# Tuning a nanobody against ribosome-binding factor A

The target is ribosome-binding factor A from an Omnitrophica bacterium, a member of a family that helps the small ribosomal subunit mature. The site spans helices, a strand and nearby loops, mixing charged and hydrophobic side chains.

Target sequence: MGIRPERVQEAFRREISSIIQKEIKDPRMGFITVTKVEVSKDLKNAYVYYSVLNQKEEMNTMHALRSSKGYIRKLVGDRIKMRYVPDITFRLDKSLENTRRVYDILDKIKKEKPDEHREDDRSDKEV

Starting nanobody: DVQLQASGGGSVQAGGSLRLSCVASQNIDEIYIMGWYRQVPGSQRERVALINSRGTYYAGSVEGRFTISRDNAKNSIYLQMNNLKPEDSAVYYCRAFGDGDYWGQGTQVTVSS

Modelled complex:
């Protein structure tokens, strides 16, 4: 275990992101980004968290990731110099839905904005 | 953390063109979804155009008139806005979404009839 877990997790995130964006040609893949990777202490499992910008595309994206899992694992193993390539599990990351504190530069005023009450429409209309 | 700086806004008459630029503080490669949003005071921020290495998306109201592009060597994305209409007047914000959710400060576009 000579490698710090954080470095392994970041290397996986970058390589898996590159593979998903450049090597997977499945048309079911939506607008996706990999937000983090957690690797188990024994280095046997990697949990790849991803977000999809359009909620309507989540199911199709999940299918594309599942069908590509073995290929993704193979390519990661070719690119990262580790003794074992962990098994990969994809998990939908909902945590970034709440980080809209957004703009900033200060002043915002504006708000005005009243609260949005249409949850389904909200995920489609604003992010 | 990614820091974004948007520029290129300004005033133009209807039918004119503007090109927005957004420069990222670090390499904006395939791990980020990048894009442009716009907001008129009192309204929700509206998605205008997105880009990643797999493709692009455009809101219906701008399709055919706006083009998003990316130059990875300059860590930049652009929004070419042609045939501008008064309805396109807004503050335009660039966004990078990946390991976090990062927004630029916005650049004002004003289209007068």
């Amino acid at each position: 275990m000579g490698i710090r877990p954080e470095r392994v997790q970041e290397a996986f995130r970058r390589e898996i992101s590159s593979i998903i964006q450049k090597e997977i040609k499945d048309p079911r893949m939506g607008f996706i980004t990999v937000t983090k990777v957690e690797v188990s202490k024994d280095l046997k499992n990697a949990y790849v968290y991803y977000s999809v910008l359009n909620q309507k595309e989540e199911m199709n994206t999940m299918h594309a990731l599942r069908s590509s899992k073995g290929y993704i694992r193979k390519l990661v193993g070719d690119r990262i110099k580790m003794r074992y390539v962990p098994d990969i599990t994809f998990r939908l990351d909902k945590s970034l839905e709440n980080t809209r504190r957004v703009y900033d530069i200060l002043d915002k005023i504006k708000k005005e904005k009243p609260d949005e009450h249409r949850e389904d429409d909200r995920s489609d209309k604003e992010v | 953390d990614v820091q974004l700086q948007a520029s290129g806004g300004g005033s133009v008459q209807a039918g004119g063109s503007l090109r927005l630029s957004c420069v990222a503080s670090q390499n904006i490669d395939e791990i980020y979804i990048m894009g442009w949003y716009r907001q008129v005071p009192g309204s929700q921020r509206e998605r205008v155009a997105l880009i990643n290495s797999r493709g692009t998306y455009y809101a219906g109201s701008v399709e055919g008139r706006f083009t998003i592009s990316r130059d990875n060597a300059k860590n930049s994305i652009y929004l070419q806005m042609n045939n501008l209409k008064p309805e396109d007047s807004a503050v335009y914000y660039c966004r990078a979404f990946g390991d976090g959710d990062y927004w630029g400060q916005g650049t004002q576009v004003t289209v007068s009839s």

All structures and binding outcomes here are computed, and none has been measured. Numbering runs sequentially along each chain, without an antibody scheme. Each candidate is built on and compared with the best design so far, called the reference.

## Y57W

Q: Binder Y57, in the CDR2 loop, rests against target F31. What does a larger ring do?

A: The candidate is predicted to bind worse and is dropped. It yields no reliable pose, so contacts cannot explain why.

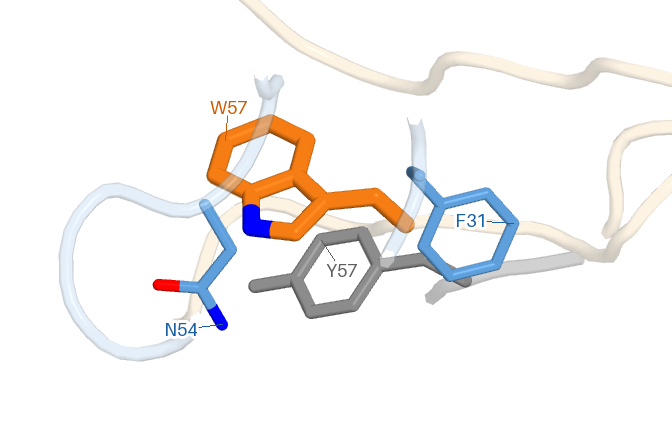
Y57W near target F31 and N54, with the old side chain gray, the new one orange and target residues blue. The close-ups each come from a single predicted structure, whose polar contacts are dashed; the text follows the consensus of the predictions, so the two can differ.

## I31V + G55R

Q: Binder I31 in CDR1 touches target S17 and makes a backbone hydrogen bond to T33, while G55 in CDR2 grazes target F31. How do valine and arginine fare?

A: The pair is predicted to bind more tightly and becomes the reference. V31 keeps the backbone bond, and R55 lies against target F31 with a salt bridge to E57. Arginine plausibly helps, though this candidate cannot separate the mutations.

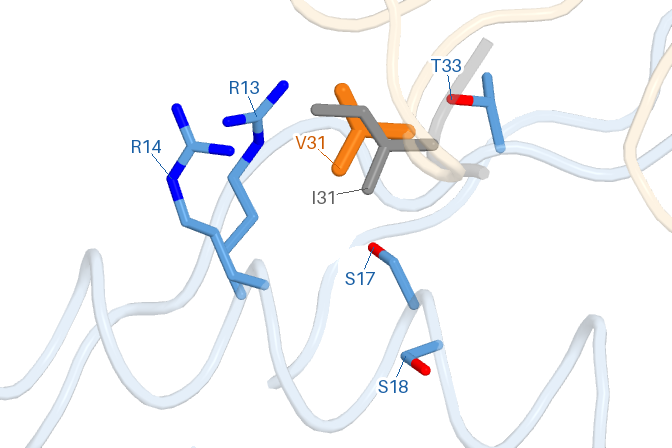
I31V beside target S17, S18 and T33.

## R54K

Q: Binder R54 in CDR2 hydrogen-bonds to the target backbone at I20, I24 and D26, and touches Q21 and M29. What happens with lysine?

A: Binding is predicted to be weaker, so R54 stays. K54 merely leans on target K22 in a shifted pose. Lysine keeps the charge but apparently cannot reproduce the bonds of arginine's branched tip.

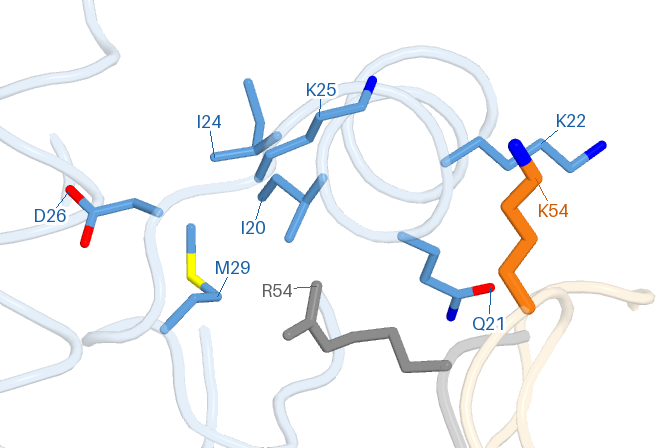
R54K among target I20, K22, I24 and D26.

## D101F

Q: Binder D101 in CDR3 only brushes target L96 and T99. What does phenylalanine change?

A: The mutation is predicted to be beneficial and joins the reference. F101 settles against target L96, probably a more suitable neighbor for a ring than for a charge. The pose also shifts, and binder G98 replaces V31 in making a backbone hydrogen bond to target T33.

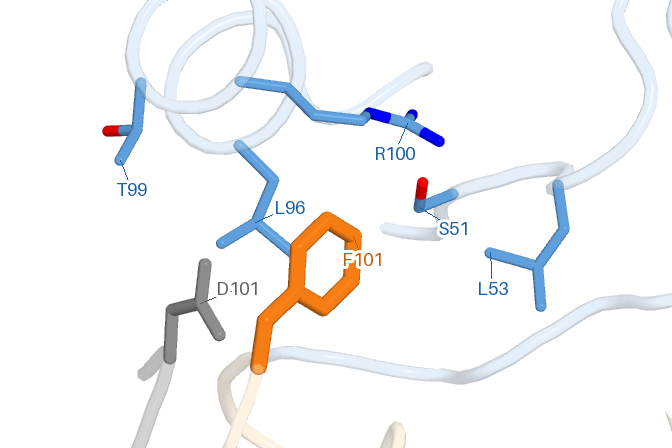
D101F near target L53, L96 and T99.

## T56W

Q: Binder T56 in CDR2 hardly reaches target F31. How does bulky tryptophan do?

A: It is predicted to be neutral, and the reference stands. W56 still only skims F31, suggesting that this position contributes little. Binder R55 trades its salt bridge for a hydrogen bond to the backbone of target M29.

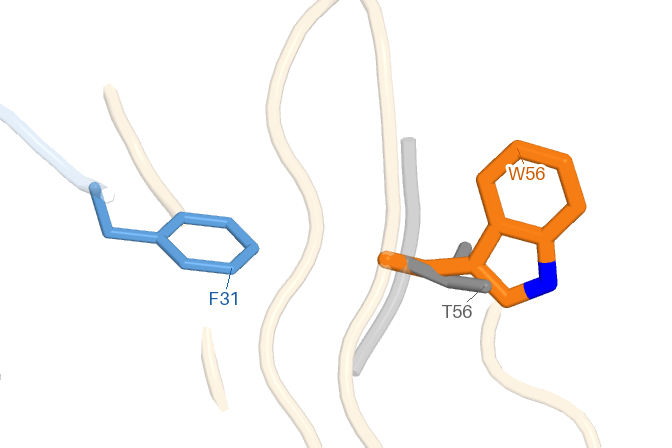
T56W by target F31, with the old binder laid onto the new pose.

## R55Y

Q: Binder R55 covers target G30 and F31 and pairs with E57. What if it becomes tyrosine?

A: This candidate is predicted to bind worse and is set aside. Y55 keeps the packing and hydrogen-bonds to the backbone of target M29. The missing positive charge may matter, although T56W loses the same salt bridge without a predicted penalty.

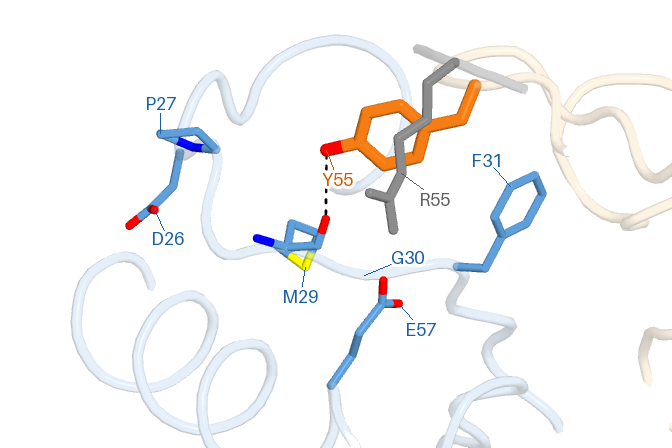
R55Y with target M29, G30, F31 and E57.

## Y57W + F97Q

Q: Binder Y57 sits on target F31, and F97 in CDR3 sits on target L53. What do tryptophan and glutamine bring?

A: The combination is predicted to be strongly deleterious and is discarded. W57 still meets F31, while Q97 leaves L53 to touch target T33 and hydrogen-bond to S51. Binder I33 also loses L53. Uncovering that leucine may be costly, but Y57W could share the blame.

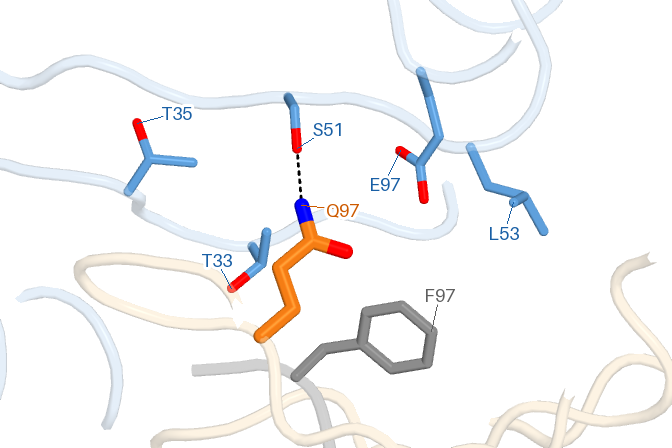
F97Q near target T33, S51 and L53.

## N52D + D99H

Q: Binder N52 in CDR2 contacts target F31, and D99 in CDR3 contacts target R13. How do aspartate and histidine compare?

A: They are predicted to be tolerated, without a gain that would change the reference. D52 stays on F31, and H99 makes a backbone hydrogen bond to R13 and another bond to target R14. Losses elsewhere, including binder G98's bond to target T33, may offset these additions.

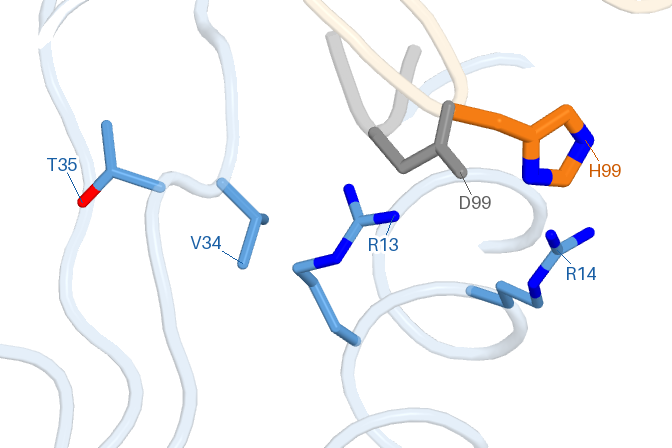
D99H beside target R13 and R14.

## T56Y

Q: Binder T56 lies at the fringe of target F31. What does tyrosine do there?

A: Predicted binding is about the same, and T56 remains. Like tryptophan, tyrosine scarcely meets F31, so the extra bulk seems to go unused.

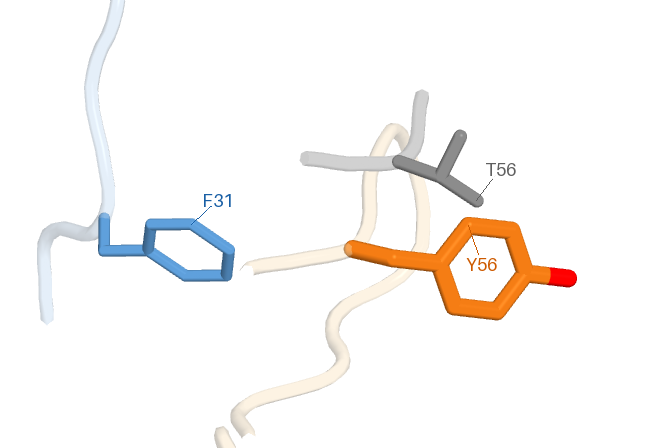
T56Y next to target F31.

## R55Y + F101W

Q: Binder R55 engages target G30, F31 and E57, while F101 touches target L96. What follows from tyrosine and tryptophan together?

A: The candidate is predicted to bind far more weakly and is rejected. No dependable pose emerges to explain it. R55Y is already unfavorable alone, and tryptophan's share is uncertain.

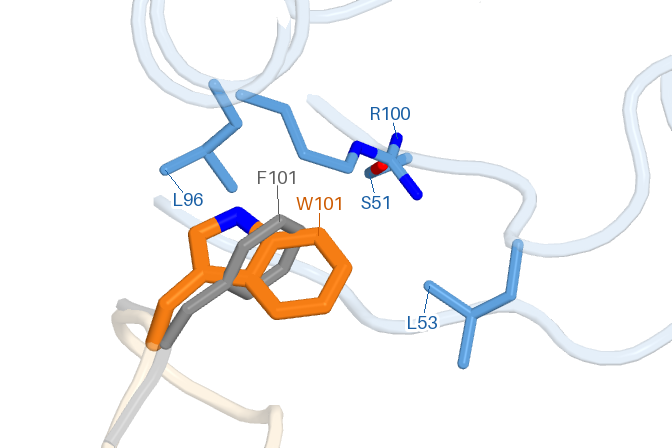
F101W near target L53 and L96, with the variant laid onto the earlier design's pose.

## L50G + N52G

Q: In the binder's CDR2, L50 touches target F31 and L53, and N52 also touches F31. What if both become glycine?

A: This is predicted to be severely damaging, and neither mutation is kept. The pose is too uncertain to read. Removing the side chains could strip away packing or loosen the loop.

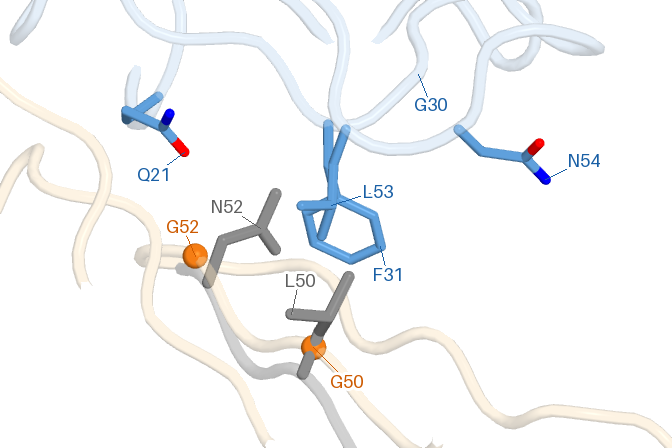
L50G + N52G around target F31 and L53.

## F97H + F101L

Q: Binder F97 and F101 lie against target L53 and L96, respectively. How do histidine and leucine perform?

A: Weaker binding is predicted, so both phenylalanines stay. H97 moves to target T33, and L101 to target R100 and Y103. As in the F97Q candidate, binder positions 33 and 97 both let go of L53, a possible source of the loss.

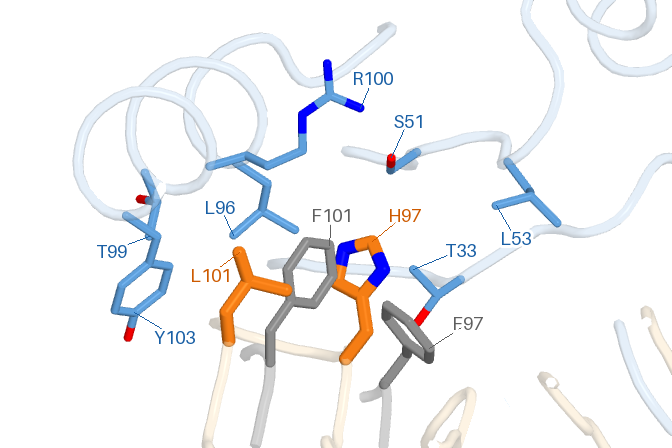
F97H + F101L among target T33, L53, L96, R100 and Y103.

## R55G + D99F

Q: Binder R55 spans target G30, F31 and E57, and D99 touches target R13. What comes of glycine and phenylalanine?

A: The pair is predicted to bind worse and is not adopted. F99 reaches target R13, V34 and T35, but G55 has only a glancing contact with F31. Losing arginine may outweigh anything the ring adds.

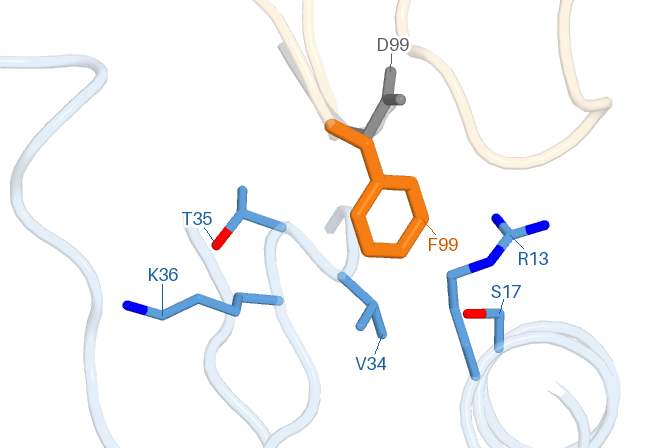
D99F beside target R13, V34 and T35.

## G98R

Q: Binder G98 in CDR3 hydrogen-bonds through its backbone to target T33. What happens when it gains an arginine side chain?

A: The mutation is predicted to be highly deleterious, so glycine stays. R98 presses against target R13, bringing positive charges together, while binder D99 loses R13 and F101 loses target L96. Repulsion and crowding are both likely causes.

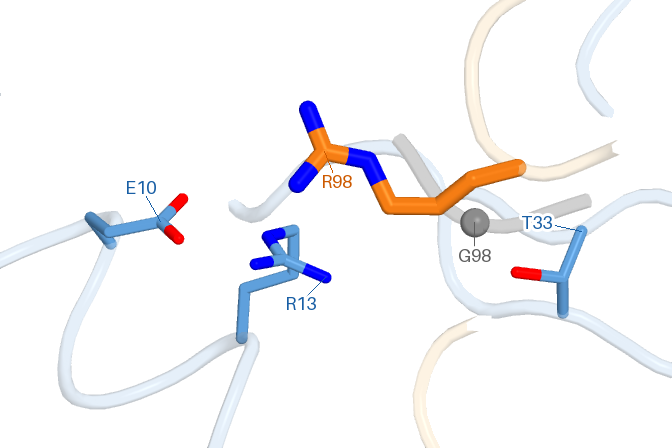
G98R with target E10, R13 and T33.

## R55T

Q: Binder R55 lies over target G30 and F31 and forms a salt bridge with E57. How does short, uncharged threonine compare?

A: It is predicted to bind more weakly, leaving the reference intact. T55 retains only F31. Together with the tyrosine result, this suggests that the position suits arginine's combination of reach and charge.

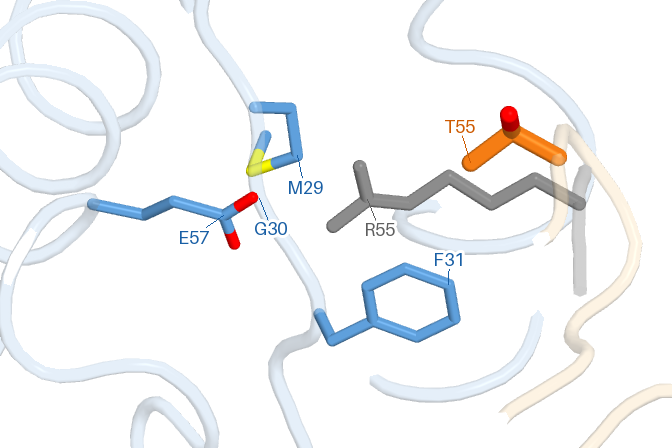
R55T near target G30, F31 and E57.

## V31H + R54T

Q: Binder V31 now touches target S17 and S18, while R54 contacts target M29 and bonds to the backbone of I20 and G30. What do histidine and threonine do?

A: Worse binding is predicted, and the pair is dropped. Both new residues hydrogen-bond to target Q21, and T54 touches K22. R54's former bonds and R55's salt bridge disappear, which may contribute, though neither mutation is tested alone.

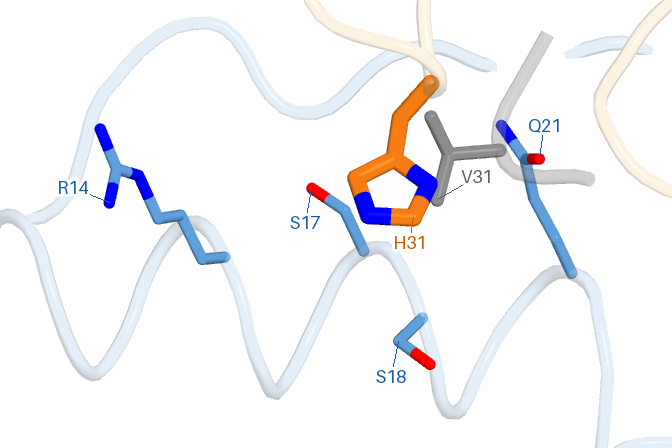
V31H beside target S17, S18 and Q21.

## N52Q + F101W

Q: Binder N52 meets target F31, and F101 meets target L96. What is the effect of enlarging both?

A: The change is predicted to be neutral, so the reference holds. Q52 keeps F31, reaches target Q21 and bonds to the backbone of I32. W101 leaves L96 and just grazes target D124. Gains and losses may cancel.

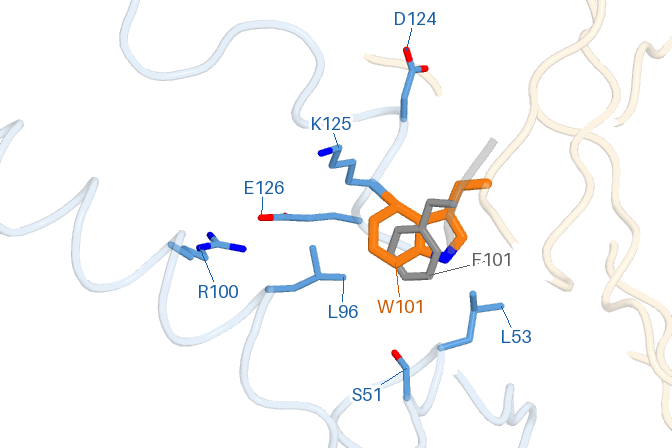
F101W with target L96 and D124.

## R54F + D99L

Q: Binder R54 bonds to the target backbone at I20 and G30 and touches M29, while D99 rests on target R13. How do two hydrophobic replacements fare?

A: They are predicted to be advantageous, and both enter the reference. F54 lies along target K22 and K25, while L99 contacts R13 and R14 and makes a backbone hydrogen bond to R13. Lysine and arginine have long nonpolar stems, which probably offer packing surface. Neither mutation can be credited separately.

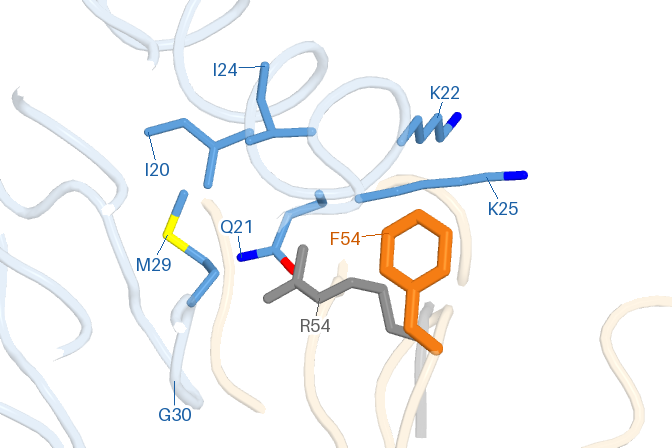
R54F among target I20, K22, K25 and G30.

## V31I

Q: Binder V31 has no persistent target contact in the new reference. What does restoring the original isoleucine do?

A: The candidate is predicted to bind better and becomes the reference. The pose shifts, but I31 also lacks a stable partner, so the contacts do not explain the gain.

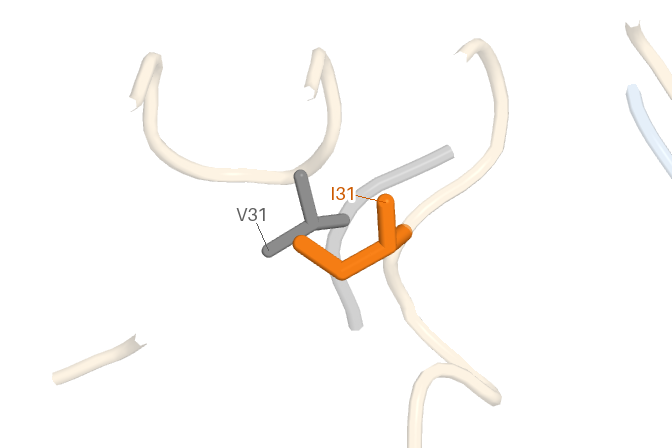
V31I, with no target residue close enough to be drawn.

## G55R + D101F + R54F + D99L

This combination, with I31 restored, is the best design overall. It is predicted to bind far better than the starting nanobody, and its interface is modelled with confidence.

Final sequence: DVQLQASGGGSVQAGGSLRLSCVASQNIDEIYIMGWYRQVPGSQRERVALINSFRTYYAGSVEGRFTISRDNAKNSIYLQMNNLKPEDSAVYYCRAFGLGFYWGQGTQVTVSS

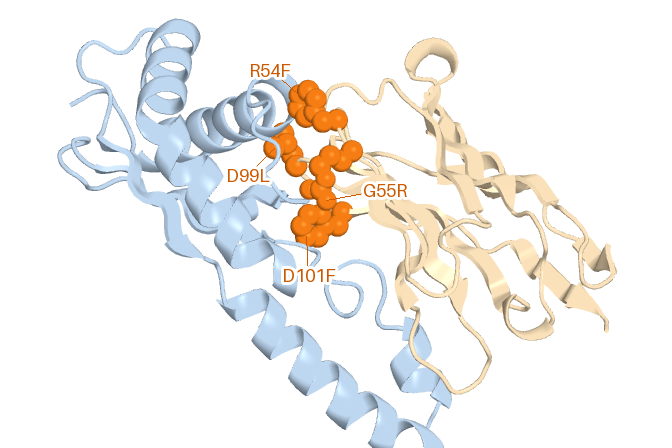
The final complex, with the target pale blue, the binder pale orange and side chains that differ from the start as orange spheres.

## What this target wants from a binder

The predictions favor covering target F31 and L53. Binder I33 and L50 touch both, N52, R55 and Y57 surround F31, and F97 rests on L53. Arginine is the preferred residue among those tried at binder position 55, where it can also reach target E57. Phenylalanine is favored over aspartate at 101, although its partners move from target L96 to T33 and V127 in the final pose.

Around the target's basic residues, the predictions favor binder F54 and L99 as a pair, lying against K22 and K25 and against R13 and R14, respectively. Binder position 56 accepts large rings without benefit, while isoleucine at 31 is preferred in the final setting for no visible reason.

The predictions argue against arginine at binder position 98 beside target R13, lysine at 54 and tryptophan at 57. They also disfavor combinations that reduce L50 and N52 to glycine or make F97 polar. Because the pose shifts so often, each mutation is best judged across the whole interface.